The target was a heavy metal-associated domain-containing protein from Ferrovibrio sp.

Target sequence: MLRIFVQNMTCGGCEKKIREGLSGIAGVEGVTVDRSQKRVHVVGPATEEEVIEIIKALGFSAEVLPARGSD

Starting binder sequence: SELRELLREAERAIRQNRDLTREFRGGNKGIKEIERLRSLLRRAARRFPRAARRIARRLGGRLDERAFIILIVALFLIARAIRRALERQQHQ

Predicted starting complex, target first:
Amino acid sequence: MLRIFVQNMTCGGCEKKIREGLSGIAGVEGVTVDRSQKRVHVVGPATEEEVIEIIKALGFSAEVLPARGSD
Amino acid sequence: SELRELLREAERAIRQNRDLTREFRGGNKGIKEIERLRSLLRRAARRFPRAARRIARRLGGRLDERAFIILIVALFLIARAIRRALERQQHQ
């Protein structure tokens, strides 16, 4: 599971846009957006590079967060 | 070359649509930009026919925010593929 921090996720529509943009990618099986923590969680075989590039193409910043141990 | 021109146009289209990408507005402007992006995708289909077919299947005939987002993401990925292809030419 990829965990991504999006610093400029500040609008109500941002969450939907990120979910829509990522949900169409062949390697993305699940997308969860936590607006309060500005985090995006991506499940599936998609690479970190591909996911980050798409979030940036949508106009957002993106930083990969390290995985939390047993999670 | 034709690939370089397509790359420049795709990158310009993505840049020029930052405002609509942040907050999509329907109506004539939104529909016109969706049609512009579809035209770029059709040009790219000559070099990337499988990817273009996959994208077209997802689009259907939609003219809404979802179609706009799908097209922006598609053009970004195509621009990335073109850039990589051009870099391979330079490493000879």
């Amino acid at each position: 599971m990829l965990r991504i921090f999006v610093q400029n996720m500040t609008c109500g529509g941002c969450e939907k846009k990120i979910r829509e943009g990522l949900s169409g990618i062949a390697g993305v099986e699940g997308v969860t957006v936590d607006r309060s923590q500005k985090r995006v969680h991506v499940v599936g075989p998609a690479t970190e590079e591909e996911v980050i590039e798409i979030i940036k193409a949508l106009g957002f910043s993106a930083e990969v967060l390290p995985a939390r141990g047993s999670d | 070359s034709e690939l370089r021109e397509l790359l420049r146009e795709a990158e310009r289209a993505i840049r020029q649509n930052r405002d609509l990408t942040r907050e999509f507005r329907g109506g004539n402007k939104g529909i016109k930009e969706i049609e512009r992006l579809r035209s770029l995708l059709r040009r790219a289909a000559r070099r990337f026919p499988r990817a273009a077919r996959r994208i077209a299947r997802r689009l259907g005939g939609r003219l809404d925010e979802r179609a706009f987002i799908i097209l922006i993401v598609a053009l970004f990925l195509i621009a990335r593929a073109i850039r990589r292809a051009l870099e391979r030419q330079q490493h000879q």

Every structure and outcome here was computed, so each verdict rests on a predicted interface and not on an assay.

The first variant, p.Ile72Tyr/p.Phe76Trp, put larger aromatic side chains on helix 4 of the binder. The starting design, then the running best, had no reliable placement on the target, so neither old residue had a known partner. This variant was predicted to be a weaker binder than the running best. Its placement was also uncertain, leaving no contacts to explain the result.

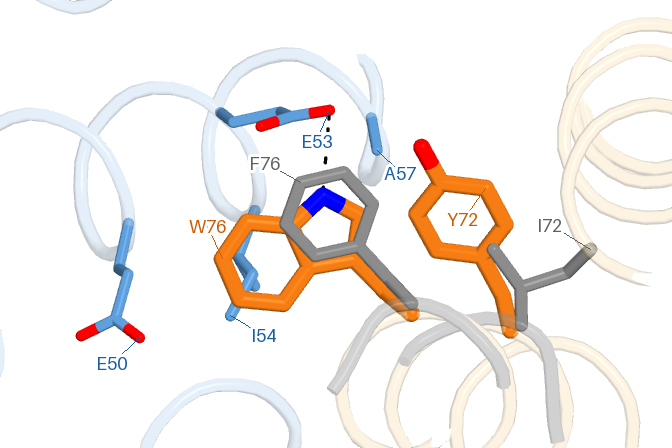
The p.Ile72Tyr/p.Phe76Trp substitutions near target Glu50, Glu53, Ile54 and Ala57, with the old binder laid onto the new pose, old side chains in gray, new ones in orange and target residues in blue. The close-ups each come from a single predicted structure, whose polar contacts are dashed; the text follows the consensus of the predictions, so the two can differ.

The p.Thr21Met/p.Arg80His variant changed binder helices 1 and 4, again at residues with no assignable contacts. In simulations of the complex, it was predicted to bind less favorably than the running best. No trustworthy pose emerged, and both substitutions were dropped.

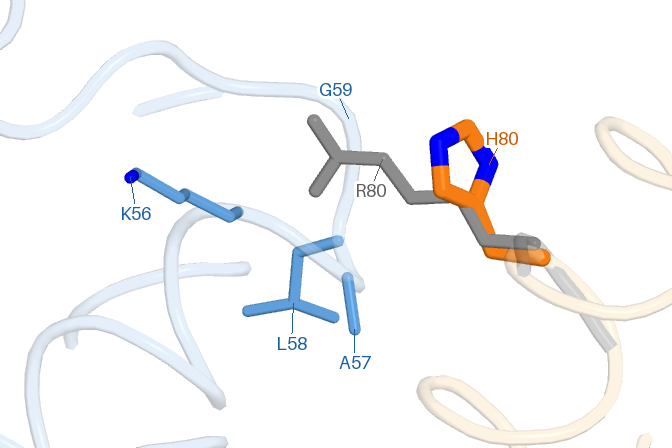
The p.Arg80His substitution near target Lys56, Ala57, Leu58 and Gly59, with the old binder laid onto the new pose.

In p.Ile69Arg/p.Arg88Glu, binder helix 4 gained a positive charge at one position and had a charge reversed at another. Neither original residue had a defined partner. The result was a weaker predicted hit than the running best. The complex remained too uncertain to show why.

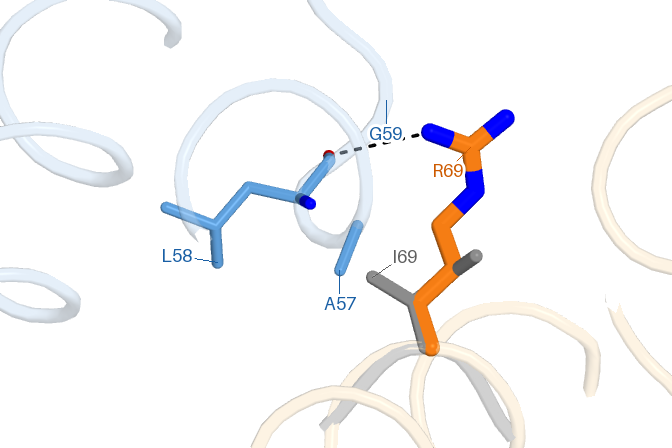
The p.Ile69Arg substitution near target Ala57, Leu58 and Gly59, with the old binder laid onto the new pose.

Next, p.Phe68Arg/p.Ile69Arg replaced neighboring hydrophobic residues of binder helix 4, whose contacts were likewise unknown. Carrying these arginines, the binder was expected to attach less firmly. It still lacked a dependable pose, and the starting design remained the running best.

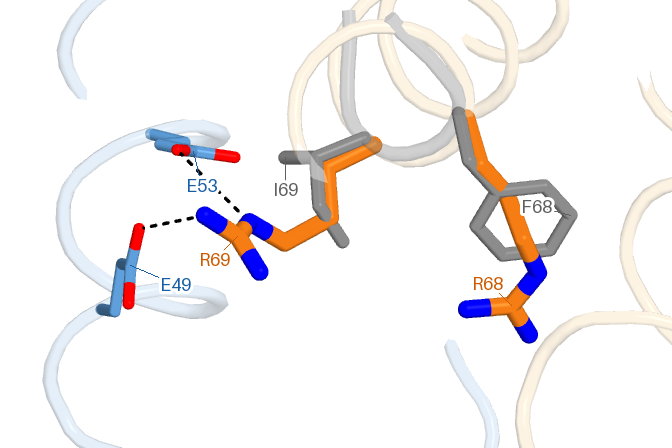
The p.Phe68Arg/p.Ile69Arg substitutions near target Glu49 and Glu53, with the old binder laid onto the new pose.

The p.Ile72Tyr/p.Phe76His variant returned to the first pair of binder positions, still without known partners. It was predicted to be a far stronger binder than the running best, and took its place. A defined interface appeared, with binder Tyr72 and His76 both resting against target Ala57. Only position 76 separated this variant from the first, so histidine was preferred to tryptophan alongside Tyr72. Alanine's small side chain leaves room for rings to lie close to a helix, but tryptophan may have been too bulky here.

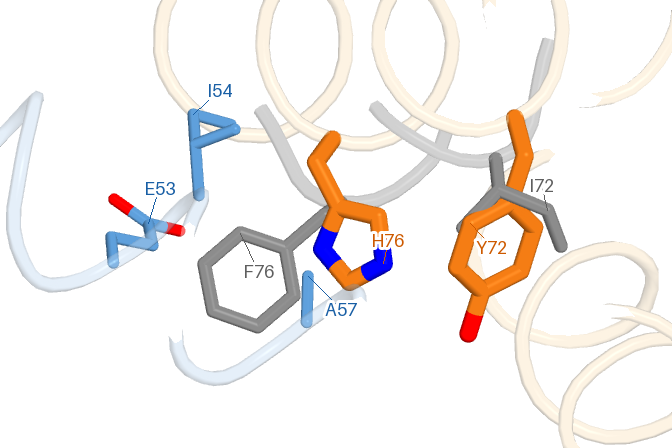
The p.Ile72Tyr/p.Phe76His substitutions with target Glu53, Ile54 and Ala57.

The p.Ile55Asn substitution changed a residue of binder helix 3 that had no consistent contact with the target. In simulations, the variant was predicted to bind more favorably, and it became the running best. Binder Asn55 lay against target Gly24 and hydrogen-bonded to its backbone. Binder Arg54 gained a hydrogen bond to the backbone of target Ser23 and leaned on target Gly24 and Ile25 instead of Ala26, while binder Val73 lost contact with target Leu58. Glycine leaves its backbone accessible, and an amide can bond to it where isoleucine's side chain cannot, which probably explained the gain.

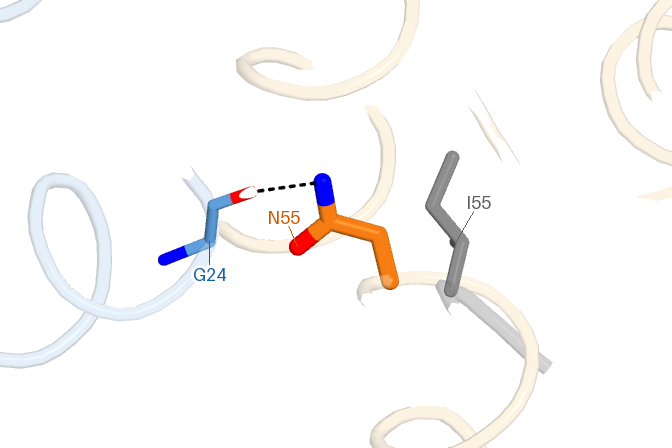
The p.Ile55Asn substitution with target Gly24.

In p.Arg22Leu/p.Val73Ile, binder Arg22 on helix 1 had only grazed target Lys17, whereas binder Val73 on helix 4 had nestled against target Gly21 and Ile54. The variant was a much weaker predicted hit than the running best, and its placement became unreliable. Isoleucine's extra carbon may have crowded a close fit over the glycine, though the loss of the arginine could also have been responsible.

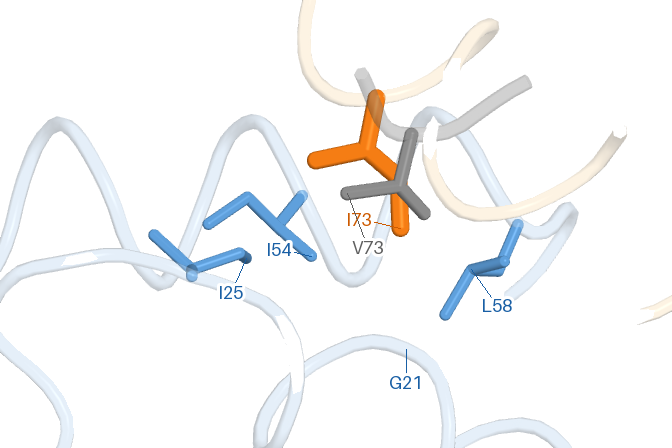
The p.Val73Ile substitution with target Gly21, Ile25, Ile54 and Leu58.

The p.Arg58Phe/p.Arg66Leu variant replaced binder arginines that each formed a salt bridge with target Glu20. Arg58, on helix 3, also hydrogen-bonded to that glutamate's backbone and touched target Ser23, while Arg66, on helix 4, lay along the glutamate. With this pair, the binder was expected to attach far less firmly. Binder Leu66 still touched target Glu20, but Phe58 found no lasting partner. Binder Arg54 also lost its packing against target Ile25, as did binder Asn55 against target Gly24. Hydrophobic side chains could not pair with the glutamate's charge, the likely reason for the decline.

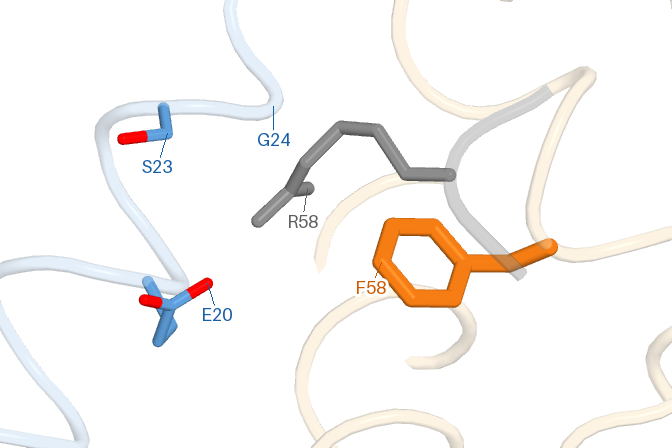
The p.Arg58Phe substitution with target Glu20, Ser23 and Gly24.

Both substitutions in p.Arg66Met/p.Arg84Pro fell on binder helix 4, where Arg66 had paired with target Glu20 and Arg84 with target Glu49. The variant was predicted to be a far weaker binder than the running best, and no clear pose survived. Neither new residue could form a salt bridge, and proline tends to disrupt a helix, so either substitution could have caused the damage.

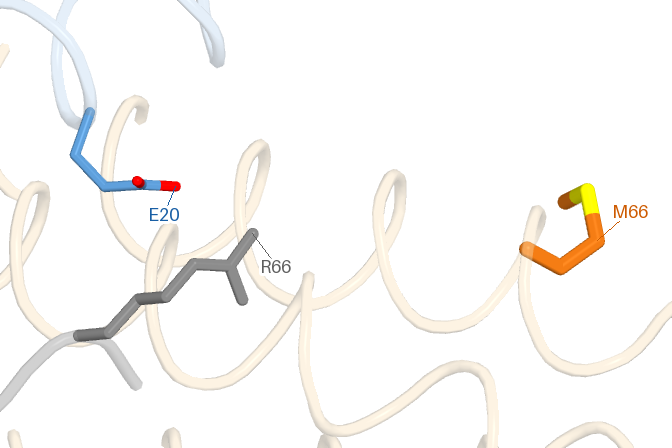
The p.Arg66Met substitution near target Glu20, with the variant laid onto the earlier design's pose.

The p.Tyr72Phe substitution removed only the hydroxyl from a binder ring that rested on target Ala57. In simulations, the variant was predicted to bind less favorably than the running best. Binder Phe72 kept that contact, and binder Arg54 even regained one with target Ala26. Tyrosine was therefore preferred, although the contacts did not reveal what its hydroxyl contributed.

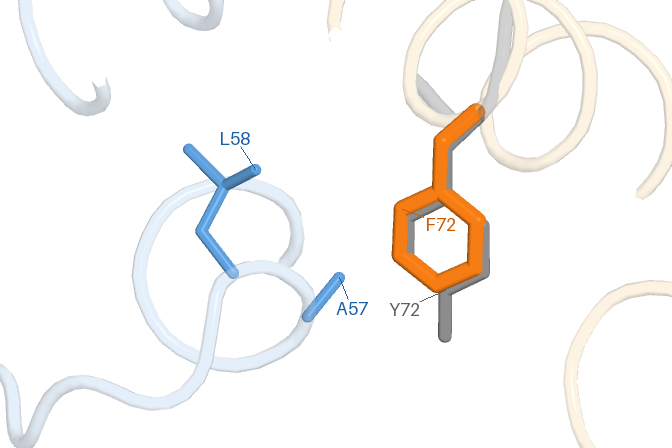
The p.Tyr72Phe substitution with target Ala57 and Leu58.

In p.Arg54Asn/p.Arg66Glu, binder Arg54 on helix 3 had hydrogen-bonded to the backbone of target Ser23 and Val28 while lying over Gly24 and Ile25. Binder Arg66 had held its salt bridge to target Glu20. The variant was a weaker predicted hit than the running best. Binder Asn54 kept only the bond to target Ser23, presumably being too short to span the adjoining loop. Binder Glu66 found a salt bridge with target Lys16 but still sat against the like-charged target Glu20. Lost reach and charge repulsion may both have contributed.

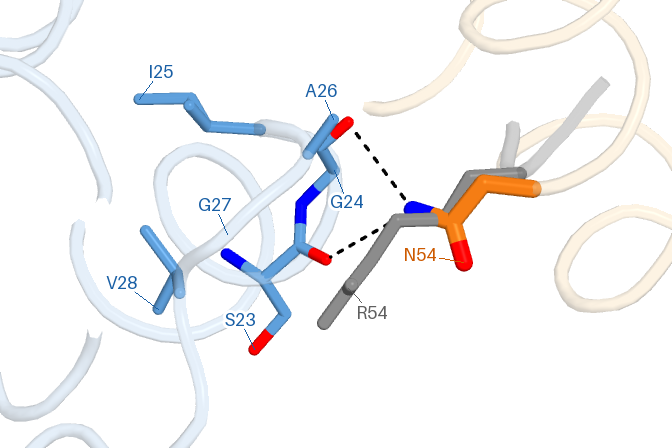
The p.Arg54Asn substitution with target Ser23, Gly24, Ile25, Ala26, Gly27 and Val28.

The p.Arg50Tyr/p.Arg58Lys variant altered binder helix 3, where Arg50 had touched target Ala26 and Arg58 had engaged target Glu20 and Ser23. So substituted, the binder was expected to attach much less firmly. Neither new residue held a stable contact. Binder Arg54 lost its hydrogen bond to target Val28, although binder Val73 recovered contact with target Leu58. Lysine kept the charge but perhaps could not bridge side chain and backbone as arginine's broad guanidinium group had. Its effect could not be separated from that of Tyr50.

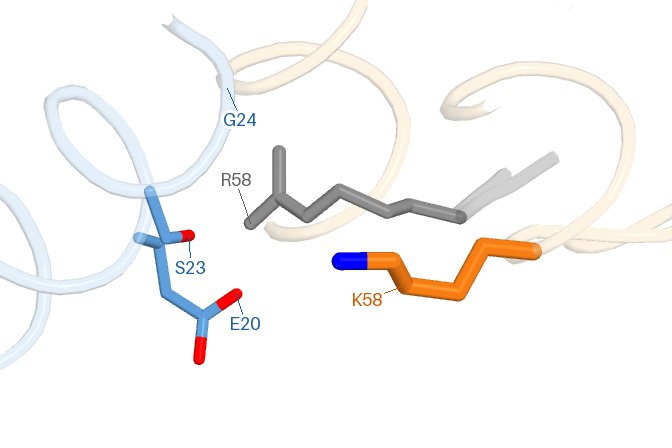
The p.Arg58Lys substitution with target Glu20, Ser23 and Gly24.

The p.Arg58Phe/p.Tyr72Phe variant combined substitutions at binder Arg58, the partner of target Glu20 and Ser23, and binder Tyr72, the partner of target Ala57. It was predicted to be a far weaker binder than the running best. Phe72 stayed on the alanine, Phe58 again failed to engage the target, and binder Asn55 no longer packed against target Gly24. The decline exceeded that of p.Tyr72Phe alone, suggesting that losing Arg58 carried a cost of its own.

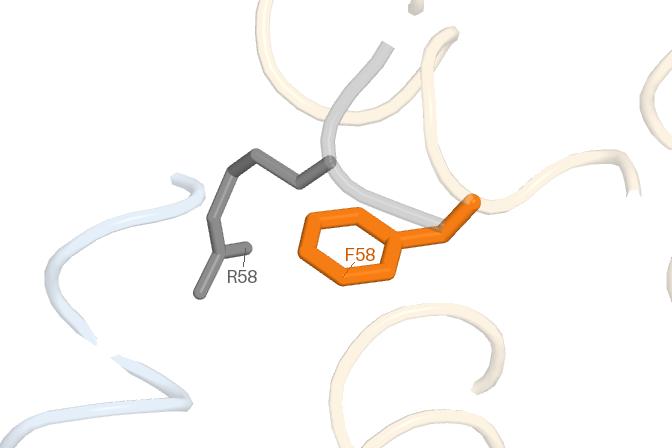
The p.Arg58Phe substitution, with the old binder laid onto the new pose and no target residue close enough to be drawn.

In p.Thr21Gln/p.His76Asn, binder Thr21 on helix 1 had made a backbone hydrogen bond to target Lys17, and binder His76 had rested on target Ala57. In simulations, the variant was predicted to bind far less favorably than the running best and could no longer be placed reliably. Asparagine may have offered too little surface to replace the ring, just as tryptophan may have offered too much. The glutamine could also have been at fault.

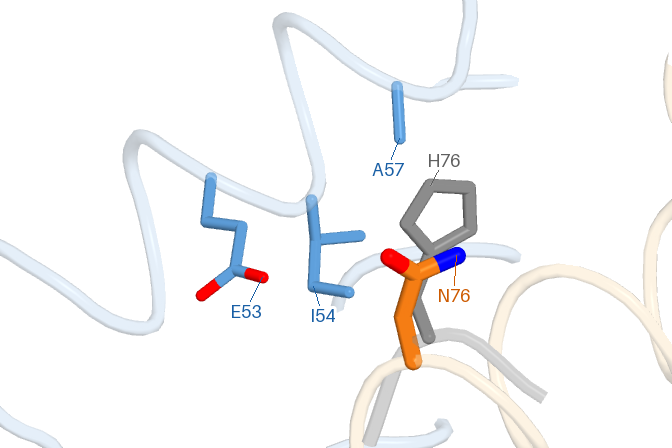
The p.His76Asn substitution with target Glu53, Ile54 and Ala57.

The p.Arg83Pro/p.Arg84Leu variant changed adjacent residues of binder helix 4. Arg83 had just brushed target Glu53, and Arg84 had formed a salt bridge with target Glu49. This was a much weaker predicted hit than the running best, with no dependable pose. Removing positive charge beside an acidic patch was a plausible cause, but so was putting a proline into the helix.

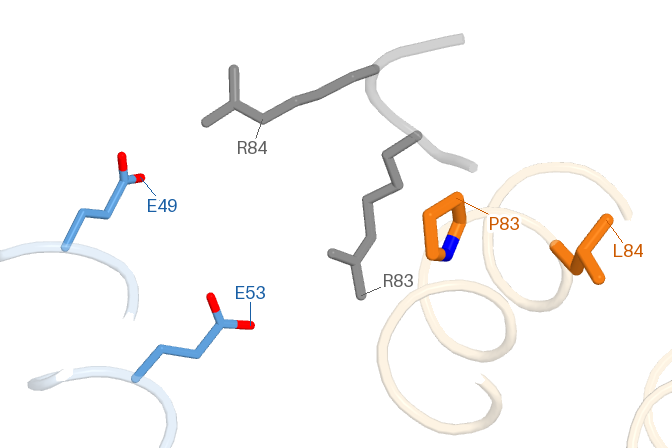
The p.Arg83Pro/p.Arg84Leu substitutions near target Glu49 and Glu53, with the variant laid onto the earlier design's pose.

The p.Thr21Ile/p.Ala85Glu variant changed binder Thr21, with its backbone hydrogen bond to target Lys17, and binder Ala85 on helix 4, which had no regular target contact. Carrying this pair, the binder was expected to attach more firmly, and it became the running best. Binder Ile21 kept the backbone bond and added packing against target Leu58, a contact that binder Ile69 lost. Binder Arg54 regained target Ala26, while Glu85 made no consistent contact. Isoleucine is branched like threonine but nonpolar, and probably suited the leucine better, although neither substitution was tested alone.

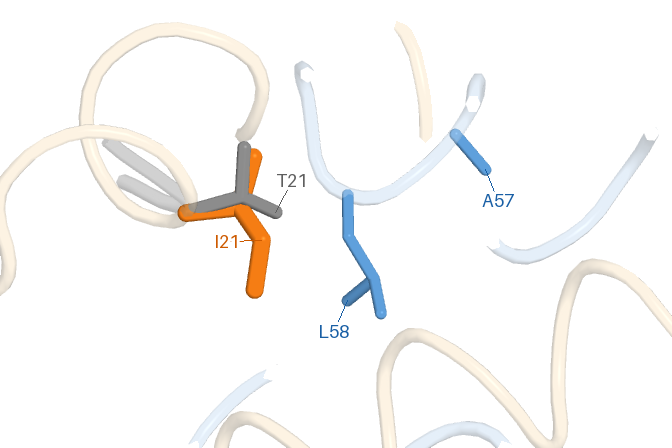
The p.Thr21Ile substitution with target Ala57 and Leu58.

That variant was the best overall. It carried p.Thr21Ile/p.Ile55Asn/p.Ile72Tyr/p.Phe76His/p.Ala85Glu, had a confidently modelled interface and was predicted to bind far more strongly than the starting design.

Final binder sequence: SELRELLREAERAIRQNRDLIREFRGGNKGIKEIERLRSLLRRAARRFPRAARRNARRLGGRLDERAFIILYVALHLIARAIRRELERQQHQ

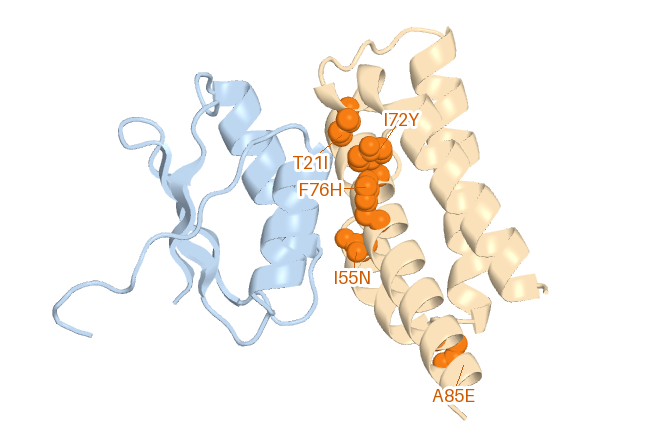
The whole final complex, with the target in pale blue, the binder in pale orange and the side chains that differ from the start as orange spheres.

For this target, the predictions favored a closely fitted core flanked by polar contacts. Target Ala57 was best served by tyrosine at binder position 72 and histidine at 76. Nonpolar binder residues filled out the modelled core: Val73 on target Gly21 and Ile54, Leu77 on target Ile25, Glu50 and Ile54, Ile69 along target Lys17 and Glu20, and Ile21 on target Leu58. Binder positions 21 and 22 also held target Lys17 through backbone hydrogen bonds.

At the edges, the predictions favored hydrogen bonds to the target backbone from Ser23 to Val28, supplied by a long arginine at binder position 54 and an asparagine at 55. The target's acidic residues were matched by binder arginines, with Arg58 and Arg66 at Glu20 and Arg80 at Glu49, Glu50 and Glu53.

The predictions argued against phenylalanine at binder position 72 and tryptophan at 76. On the weaker evidence of paired substitutions, they also disfavored replacing the interface arginines (even with lysine at 58), placing an acid beside target Glu20, enlarging binder Val73, shrinking binder His76 and introducing proline into helix 4.